# Substitutions in a minibinder against Hypoxic response protein 1

The target is Hypoxic response protein 1 from Planctomycetota.

Target sequence: MSLVRDVLAGKGRNVATVPLGANALDAVQVMHDRRIGAVVVMDGEEIAGIFTERDVMNRIVFEGRDAADTPIRDVMTDKVAFVVPHTSLETCRTIMTRHKLRHLPVIEAGKLVGIISAGDILARELKDSEETIRYLHEYMHGGV

Starting binder: DLEELFEEYKVIPKKFAKRFKSSFGGDDDDGDDGLDDEELDEMFAMLSMMLYLQKELMELIKEDKKKQ

This is the structural model for those sequences.
Amino acid sequence: MSLVRDVLAGKGRNVATVPLGANALDAVQVMHDRRIGAVVVMDGEEIAGIFTERDVMNRIVFEGRDAADTPIRDVMTDKVAFVVPHTSLETCRTIMTRHKLRHLPVIEAGKLVGIISAGDILARELKDSEETIRYLHEYMHGGV
Amino acid sequence: DLEELFEEYKVIPKKFAKRFKSSFGGDDDDGDDGLDDEELDEMFAMLSMMLYLQKELMELIKEDKKKQ
């Protein structure tokens, strides 16, 4: 059974944040510089929201907004669910489906330590199944 | 039968990988996936089926090993 920590081990704990007082361009700059598709918006020590490439496309570019003049709070996703490193990927999928979320911040000991996406989960589970197929193939054909 | 179930299992990851590649093929970490909510739910459902079959296969292997 794969856990959130297994995903983080593969992708790294590369989570970036911006403060709630930032504008959308600040967040875009961080995403560009770190080559990531999402940033966590923080209000002090608390998670206030998530801002993603999808938000850039749908809420900045499509709506014709100037990113430098748009407060991040106006265009971020503020419905957020949190998980911990020992949370199962099955639980993560259930949360994402039930609440229509595509990213889950990861909290450990009260601190943000990462973020996982629907894509991260799918990639990990596909990789694990390919390894399982190799094991089963060897079991079925190699035990002679 | 173990062989029969394994042949069914092998097909699902290939179908899943093809669909995944068309939707998630970018290099950006956490980037946009291009799926609407129903399409994502379908991929999660396919993944759930794959994991269920995997569990059944591993149980059958346990039974097979006990016969040795």

Every structure and every change in binding described here is computed, not measured.

## D33M + M50Q

Set against the starting design, the D33M + M50Q mutant is predicted to be an equivalent binder. In the binder's loop, D33 forms salt bridges with target R54 and R102, whereas methionine lies against target G119 and L122. On the second helix, Q50 turns a glancing contact with target S129 into a hydrogen bond. Binder D32 picks up a salt bridge to R102, which may help offset the lost charge. The starting sequence remains the working design.

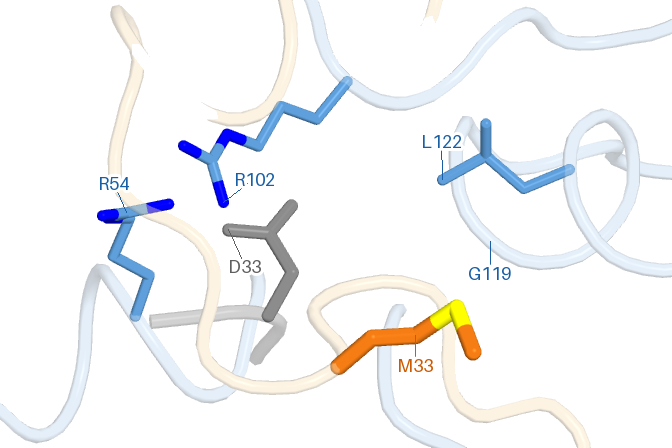
D33M near target R54, R102, G119 and L122, with the old side chain in gray, the new one in orange and target residues in blue. Each close-up shows one of several predicted models, with close polar atoms joined by dashes; a bond that most other predictions lack is treated as absent in the text.

## L2V + F24Y

From what the model says, L2V + F24Y likely has little effect on binding. At the start of the first helix, valine reaches target M140 just as leucine does. In the loop, Y24 keeps the phenylalanine's contact with target G119 but leaves L122. Both substitutions are conservative, and neither is kept.

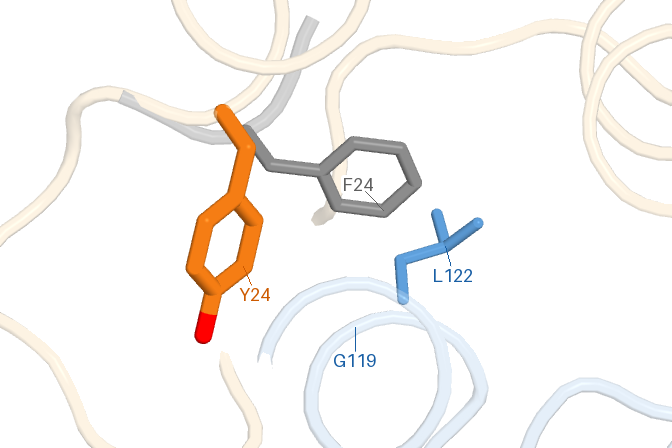
F24Y beside target G119 and L122.

## F24V + F44Q

Carrying F24V + F44Q, the binder is expected to bind like the working design. V24 gives up target G119 and L122 and only brushes D120 and A123. On the second helix, F44 rests against target R93, M96, A118 and L122, while glutamine merely grazes L122. The binder shifts position and finds other contacts, including a hydrogen bond from its E3 to target H141, which may make up for the lost rings. The pair is not adopted.

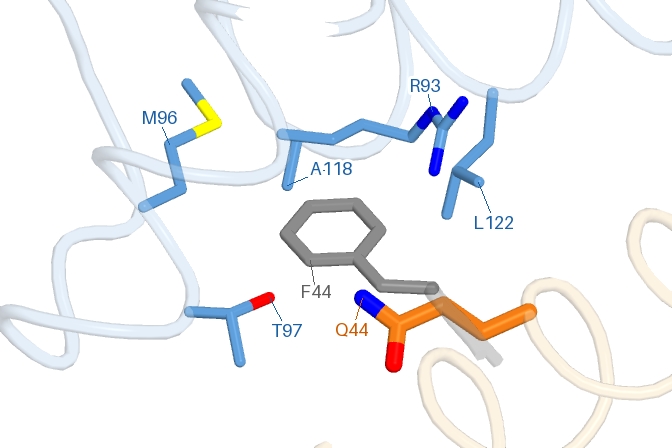
F44Q among target R93, M96, T97, A118 and L122.

## F44V + L57F

F44V + L57F likely makes the binder looser than the working design. The mutant cannot be placed reliably on the target, so its contacts are unknown. Valine is short for the patch F44 covers, and phenylalanine may crowd the spot where binder L57 meets target L136. Either could matter, and both are dropped.

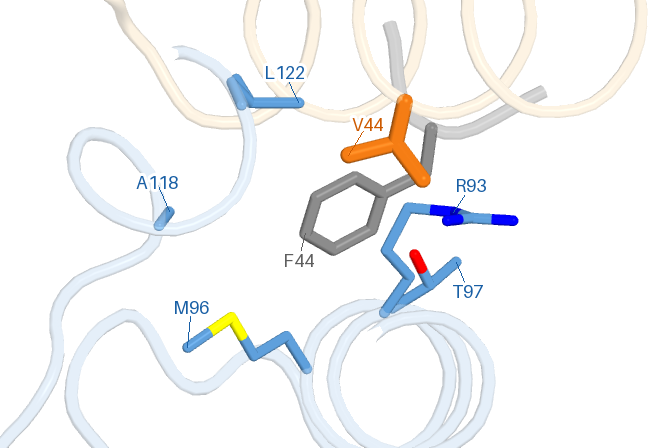
F44V with target R93, M96, T97, A118 and L122.

## E3M + Q54R

Mutant E3M + Q54R is predicted to be affinity-enhancing. Binder position 3 still touches target M140, now with a nonpolar side chain that should suit a methionine better than glutamate does. Binder position 54, on the second helix, still lies against target T132. Together the substitutions also make this acidic binder less negative. The contacts change too little to show which is responsible, and both enter the working design.

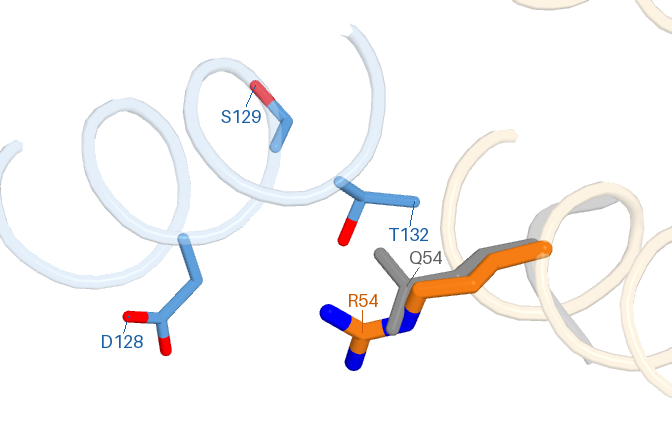
Q54R near target D128, S129 and T132.

## D30L + L35V

Compared with the new working design, D30L + L35V is modelled as an equally strong binder. In the loop, D30 pairs with target K11 but also sits near the like-charged D120. Leucine gives up both the attraction and the repulsion, which may roughly cancel, and settles against target E53. V35 keeps the backbone hydrogen bond to target R102 but not the one to target R54. The working design stands.

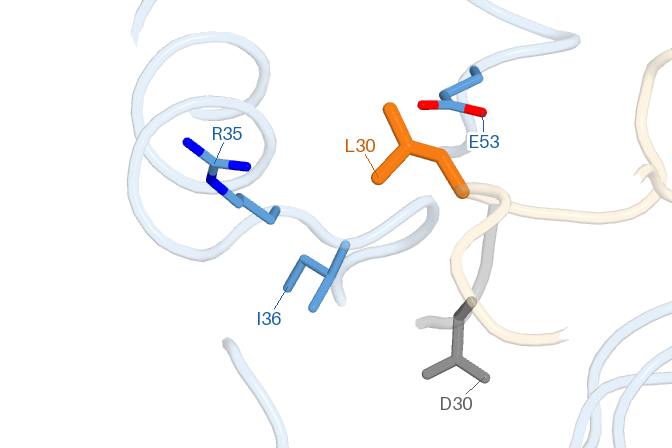
D30L near target R35, I36 and E53, with the old binder laid onto the new pose.

## F20H + F44Y

According to the model, F20H + F44Y likely diminishes binding. On the first helix, F20 covers target L122 and A123, but the more polar histidine makes no lasting contact. Y44 retains only target R93 from the phenylalanine's patch. Binder P13 and A17 also lose hold of target I133 and L126. Thinner nonpolar packing on both helices is a plausible cause, and the mutant is discarded.

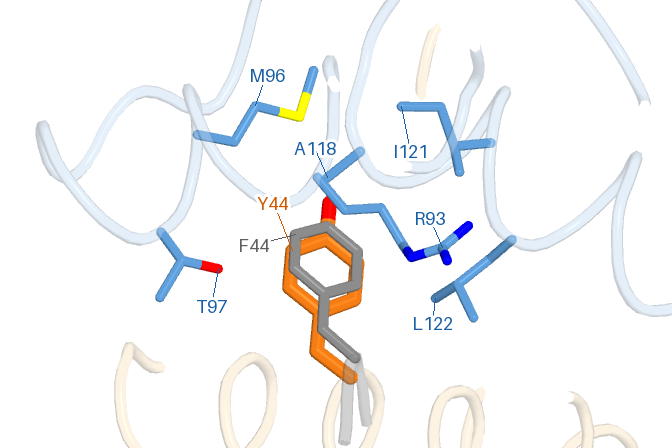
F44Y among target R93, M96, T97, A118, I121 and L122.

## Y9R + F44L

With Y9R + F44L, the binder is predicted to bind far worse than the working design. No dependable arrangement of the complex emerges. Y9, on the first helix, ordinarily lies across target T132, I133 and L136, a largely nonpolar surface that probably suits arginine poorly. Leucine also removes the ring at binder position 44, although the glutamine mutant showed that this ring can sometimes be spared. Neither substitution is retained.

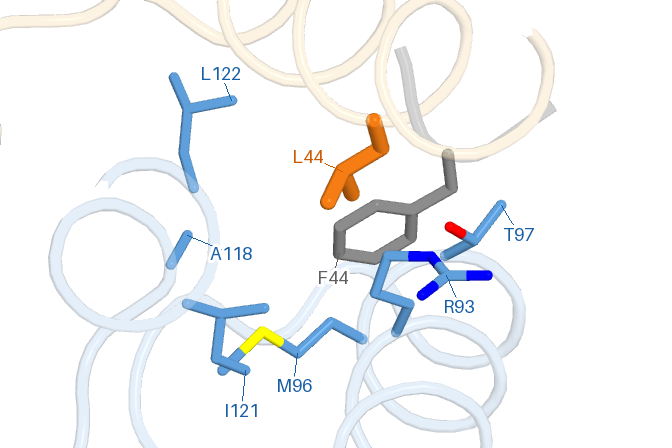
F44L with target R93, M96, T97, A118, I121 and L122.

## D30E + L40E

D30E + L40E likely yields a looser binder than the working design. E30 keeps its charge yet loses the salt bridge to target K11 and only skims I36. Early in the second helix, L40 touches target R102 and A118, whereas glutamate forms a salt bridge with R102 and leaves A118. Binder F20 also comes away from target L122 and A123. The new charge pairing apparently does not repay these losses, so the pair is set aside.

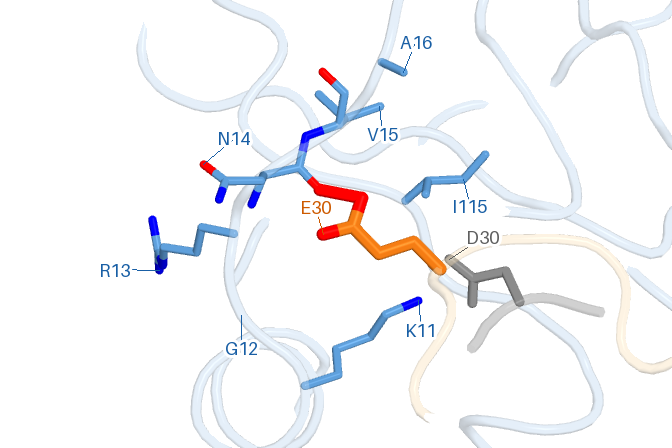
D30E near target K11, the stretch from G12 to A16, and I115.

## L2D + F20Q

Mutant L2D + F20Q is computed to be strongly affinity-lowering. The model finds no convincing way to dock it. Both substitutions put polar groups against nonpolar surface: aspartate at target M140, and glutamine at target L122 and A123. The result echoes the F20H mutant, though L2D may contribute too. The working design is unchanged.

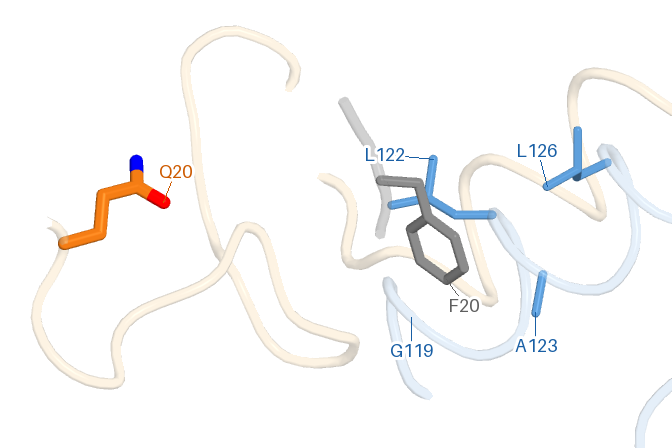
F20Q near target G119, L122, A123 and L126, with the mutant laid onto the earlier design's pose.

## F24L + D64R

Set against the working design, F24L + D64R is predicted to be an equivalent binder. L24 does not hold the contacts that F24 makes with target G119 and L122. Near the end of the second helix, R64 loses the aspartate's hydrogen bond to target Y139, and binder K65 leaves that ring as well. These contacts seem to contribute little, and the substitutions are not carried forward.

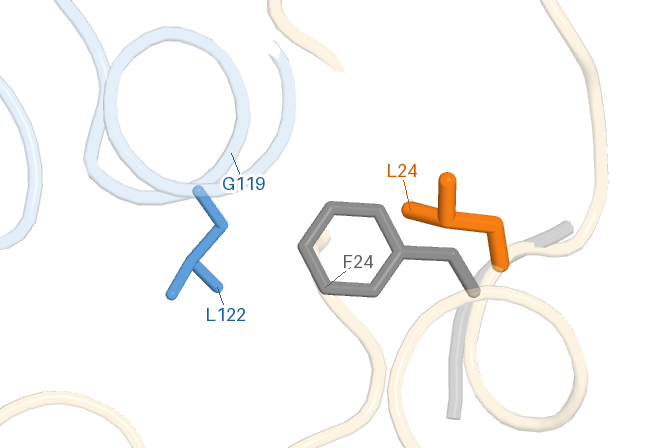
F24L beside target G119 and L122.

## A17M + F20R

The model suggests that A17M + F20R weakens binding. On the first helix, A17 sits snugly against target L126, while the larger methionine only brushes L126 and E130. R20 finds no stable partner in place of target L122 and A123. Binder S22 and S23 gain hydrogen bonds to target E53, but binder L2 leaves target M140, and Y9 leaves T132 and I133. The first helix appears to be unseated, and the mutant is dropped.

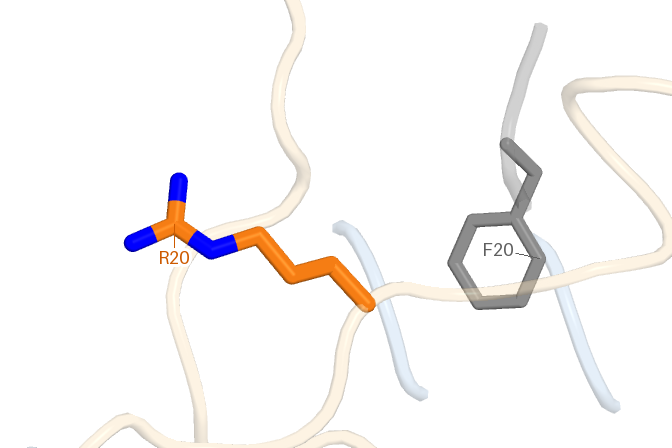
F20R with the old binder laid onto the new pose and no target residue near enough to draw.

## D30Y + F44D

Carrying D30Y + F44D, the binder is expected to bind about as well as the working design. Y30 loses both the salt bridge to target K11 and the repulsion from D120, touching I36, G37 and E53 only lightly. D44 abandons the nonpolar packing of phenylalanine but forms a salt bridge with target R93 and contacts T97. This patch has a charged side, which may explain how an acid can stand in for a ring. Neither substitution is kept.

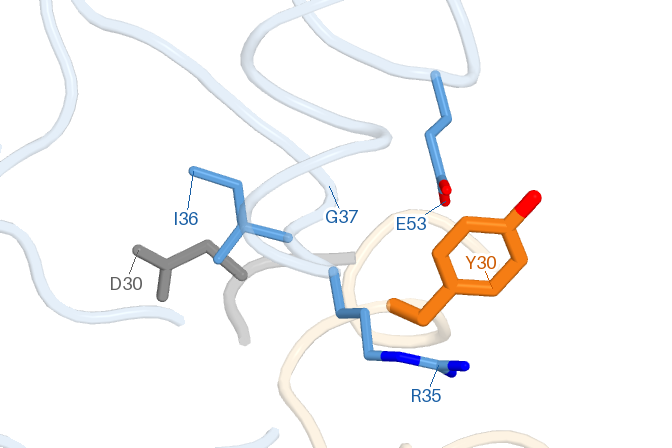
D30Y near target R35, I36, G37 and E53, with the old binder laid onto the new pose.

## F6Y + I61A

F6Y + I61A likely leaves the binder neither tighter nor looser. On the first helix, tyrosine preserves the contacts of F6 with target I133, L136, H137 and M140, and adds a hydrogen bond to H137. On the second, alanine hardly reaches target L136 and Y139, which I61 covers. A gain may balance a loss, or both effects may be small. The working design stays.

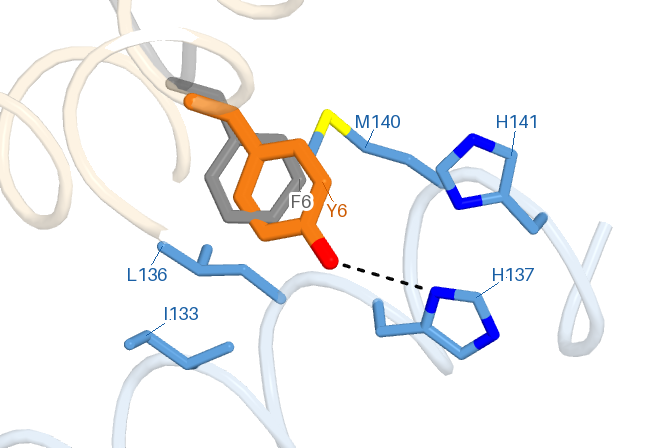
F6Y among target I133, L136, H137, M140 and H141.

## Y9M + D30E

Mutant Y9M + D30E is predicted to be affinity-lowering. M9 keeps target T132 and L136 but loses I133, which the broader tyrosine reaches. E30 again fails to pair with target K11, and binder M43 leaves target L122. Because leucine and tyrosine are tolerated at binder position 30, the missing salt bridge alone seems an unlikely cause. Both the lost ring and a poorly placed glutamate remain suspects, and the pair is discarded.

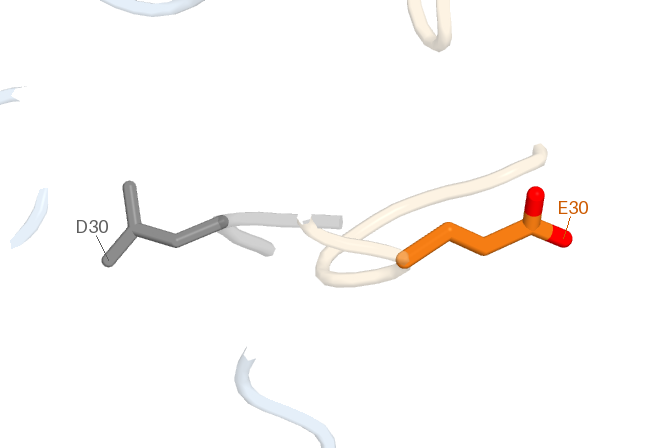
D30E with the old binder laid onto the new pose and no target residue within drawing range.

## F6L + L47P

Compared with the working design, F6L + L47P is modelled as a much weaker binder. Its placement is too uncertain to read contacts from. Leucine offers less surface than F6 to target I133, L136, H137 and M140. Binder L47 meets target R93 and E125 from within the second helix, where proline would break backbone hydrogen bonding and probably introduce a kink. That alone could account for the result, and neither substitution is adopted.

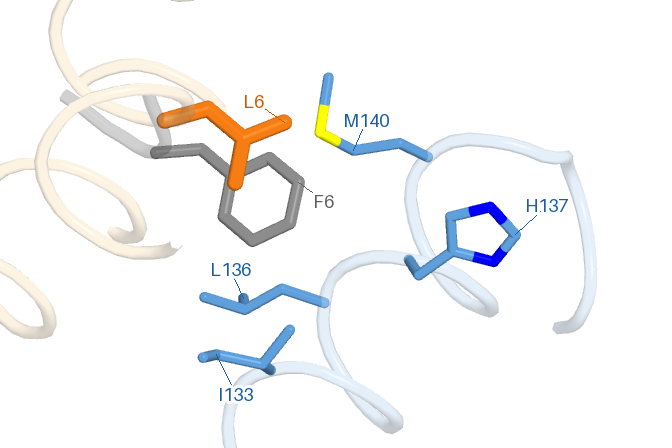
F6L with target I133, L136, H137 and M140.

## F6E + I61G

From what the model says, F6E + I61G likely diminishes binding severely. Here too the complex has no trustworthy structure. Glutamate brings a charge to the mostly nonpolar site of F6. Glycine removes the side chain facing target L136 and Y139 and tends to destabilize helices. The tolerated alanine at binder position 61 points suspicion toward F6E, without clearing glycine. Both are dropped.

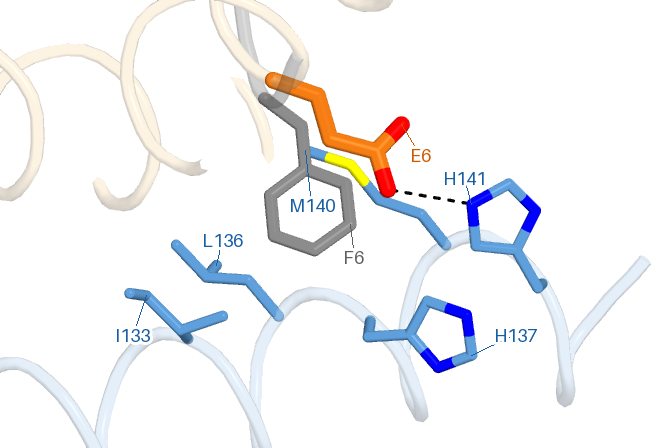
F6E among target I133, L136, H137, M140 and H141.

## P13V + I61V

With P13V + I61V, the binder is predicted to bind far better than the working design. V13 touches target S129 and I133 as proline does, but it restores a backbone NH within the first helix, which may let that helix seat better. Consistent with this, binder F20 extends to target L126, and binder Y9 leaves L136 to hydrogen bond with S129, although that bond also appears in mutants with no predicted gain. V61 keeps target Y139 and loses L136. The effects cannot be separated, and both substitutions join the working design.

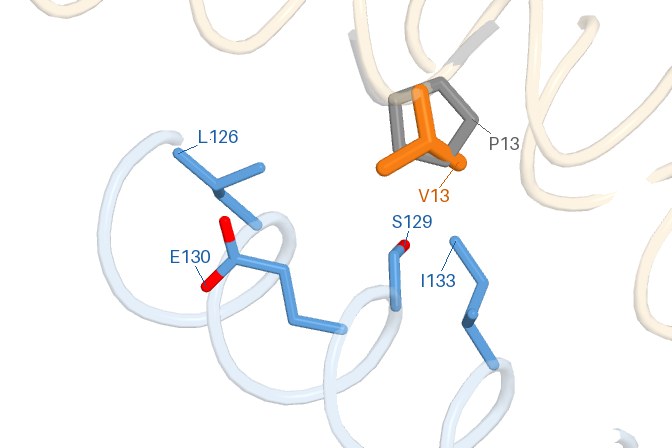
P13V near target L126, S129, E130 and I133.

## F6Y + G31D

F6Y + G31D likely makes the binder neither tighter nor looser than the updated working design. Y6 keeps the phenylalanine's contacts, this time without a hydrogen bond to target H137. In the loop, G31 only grazes target G37 and E53, whereas aspartate hydrogen bonds to target H103 and S117. It also approaches the negative target D120, and binder D29 loses a backbone hydrogen bond to target R35, so the benefits may cancel. The pair is not kept.

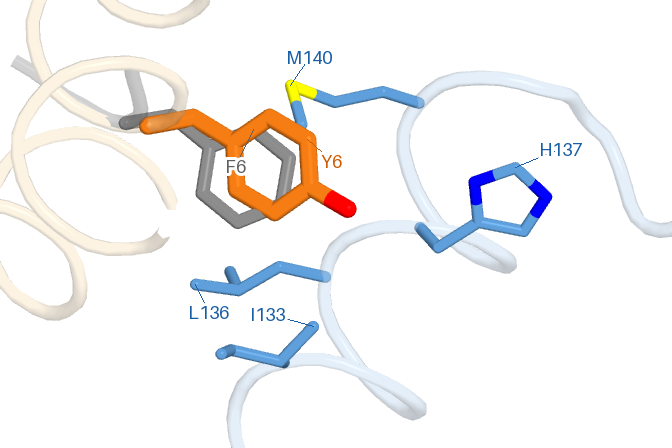
F6Y beside target I133, L136, H137 and M140.

## The final design

The best design carries E3M + P13V + Q54R + I61V and is predicted, with a confidently modelled interface, to bind far better than the starting one.

Final binder: DLMELFEEYKVIVKKFAKRFKSSFGGDDDDGDDGLDDEELDEMFAMLSMMLYLRKELMELVKEDKKKQ

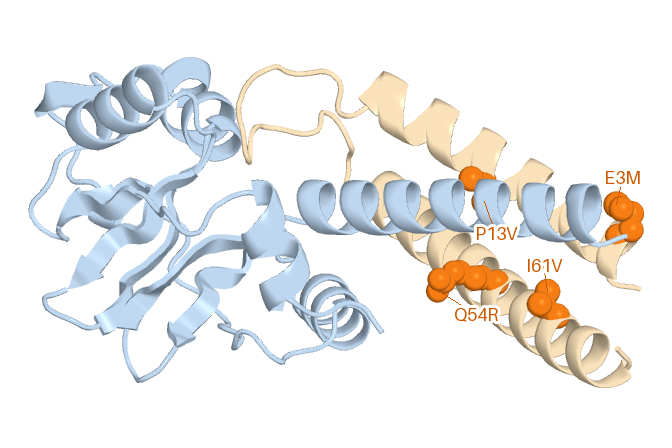
The whole final complex, with the target in pale blue, the binder in pale orange and side chains that differ from the start as orange spheres.

## What this target wants

The predictions favor two intact helices laying mostly nonpolar side chains along the target's helical surface from L122 to M140. Aromatic residues on the binder's first helix seem to carry much of the interface: phenylalanine or tyrosine at 6 against target I133, L136, H137 and M140, tyrosine at 9 against S129, T132 and I133, and phenylalanine at 20 against L122, A123 and L126. Every mutant that replaces F20, or removes the ring at 6 or 9, is predicted to bind worse, though each has a second substitution.

Around these anchors, the favored pairs are methionine at binder position 3 with arginine at 54, which hydrogen bonds to target T132 in the final model, and valine at both 13 and 61. Binder F44 covers target R93, M96, A118 and L122, but mutants with glutamine or aspartate there hold level, and position 24 is more forgiving still.

The binder's acidic loop and nearby D37 pair with target K11, R54 and R102, and none of the loop changes tried brings a predicted gain. The predictions argue against polar or charged replacements at binder position 20, charges at 6 or 9, and glutamate at 30. Proline or glycine within the helices is also best avoided, as is trading nonpolar packing for a salt bridge in the expectation of tighter binding.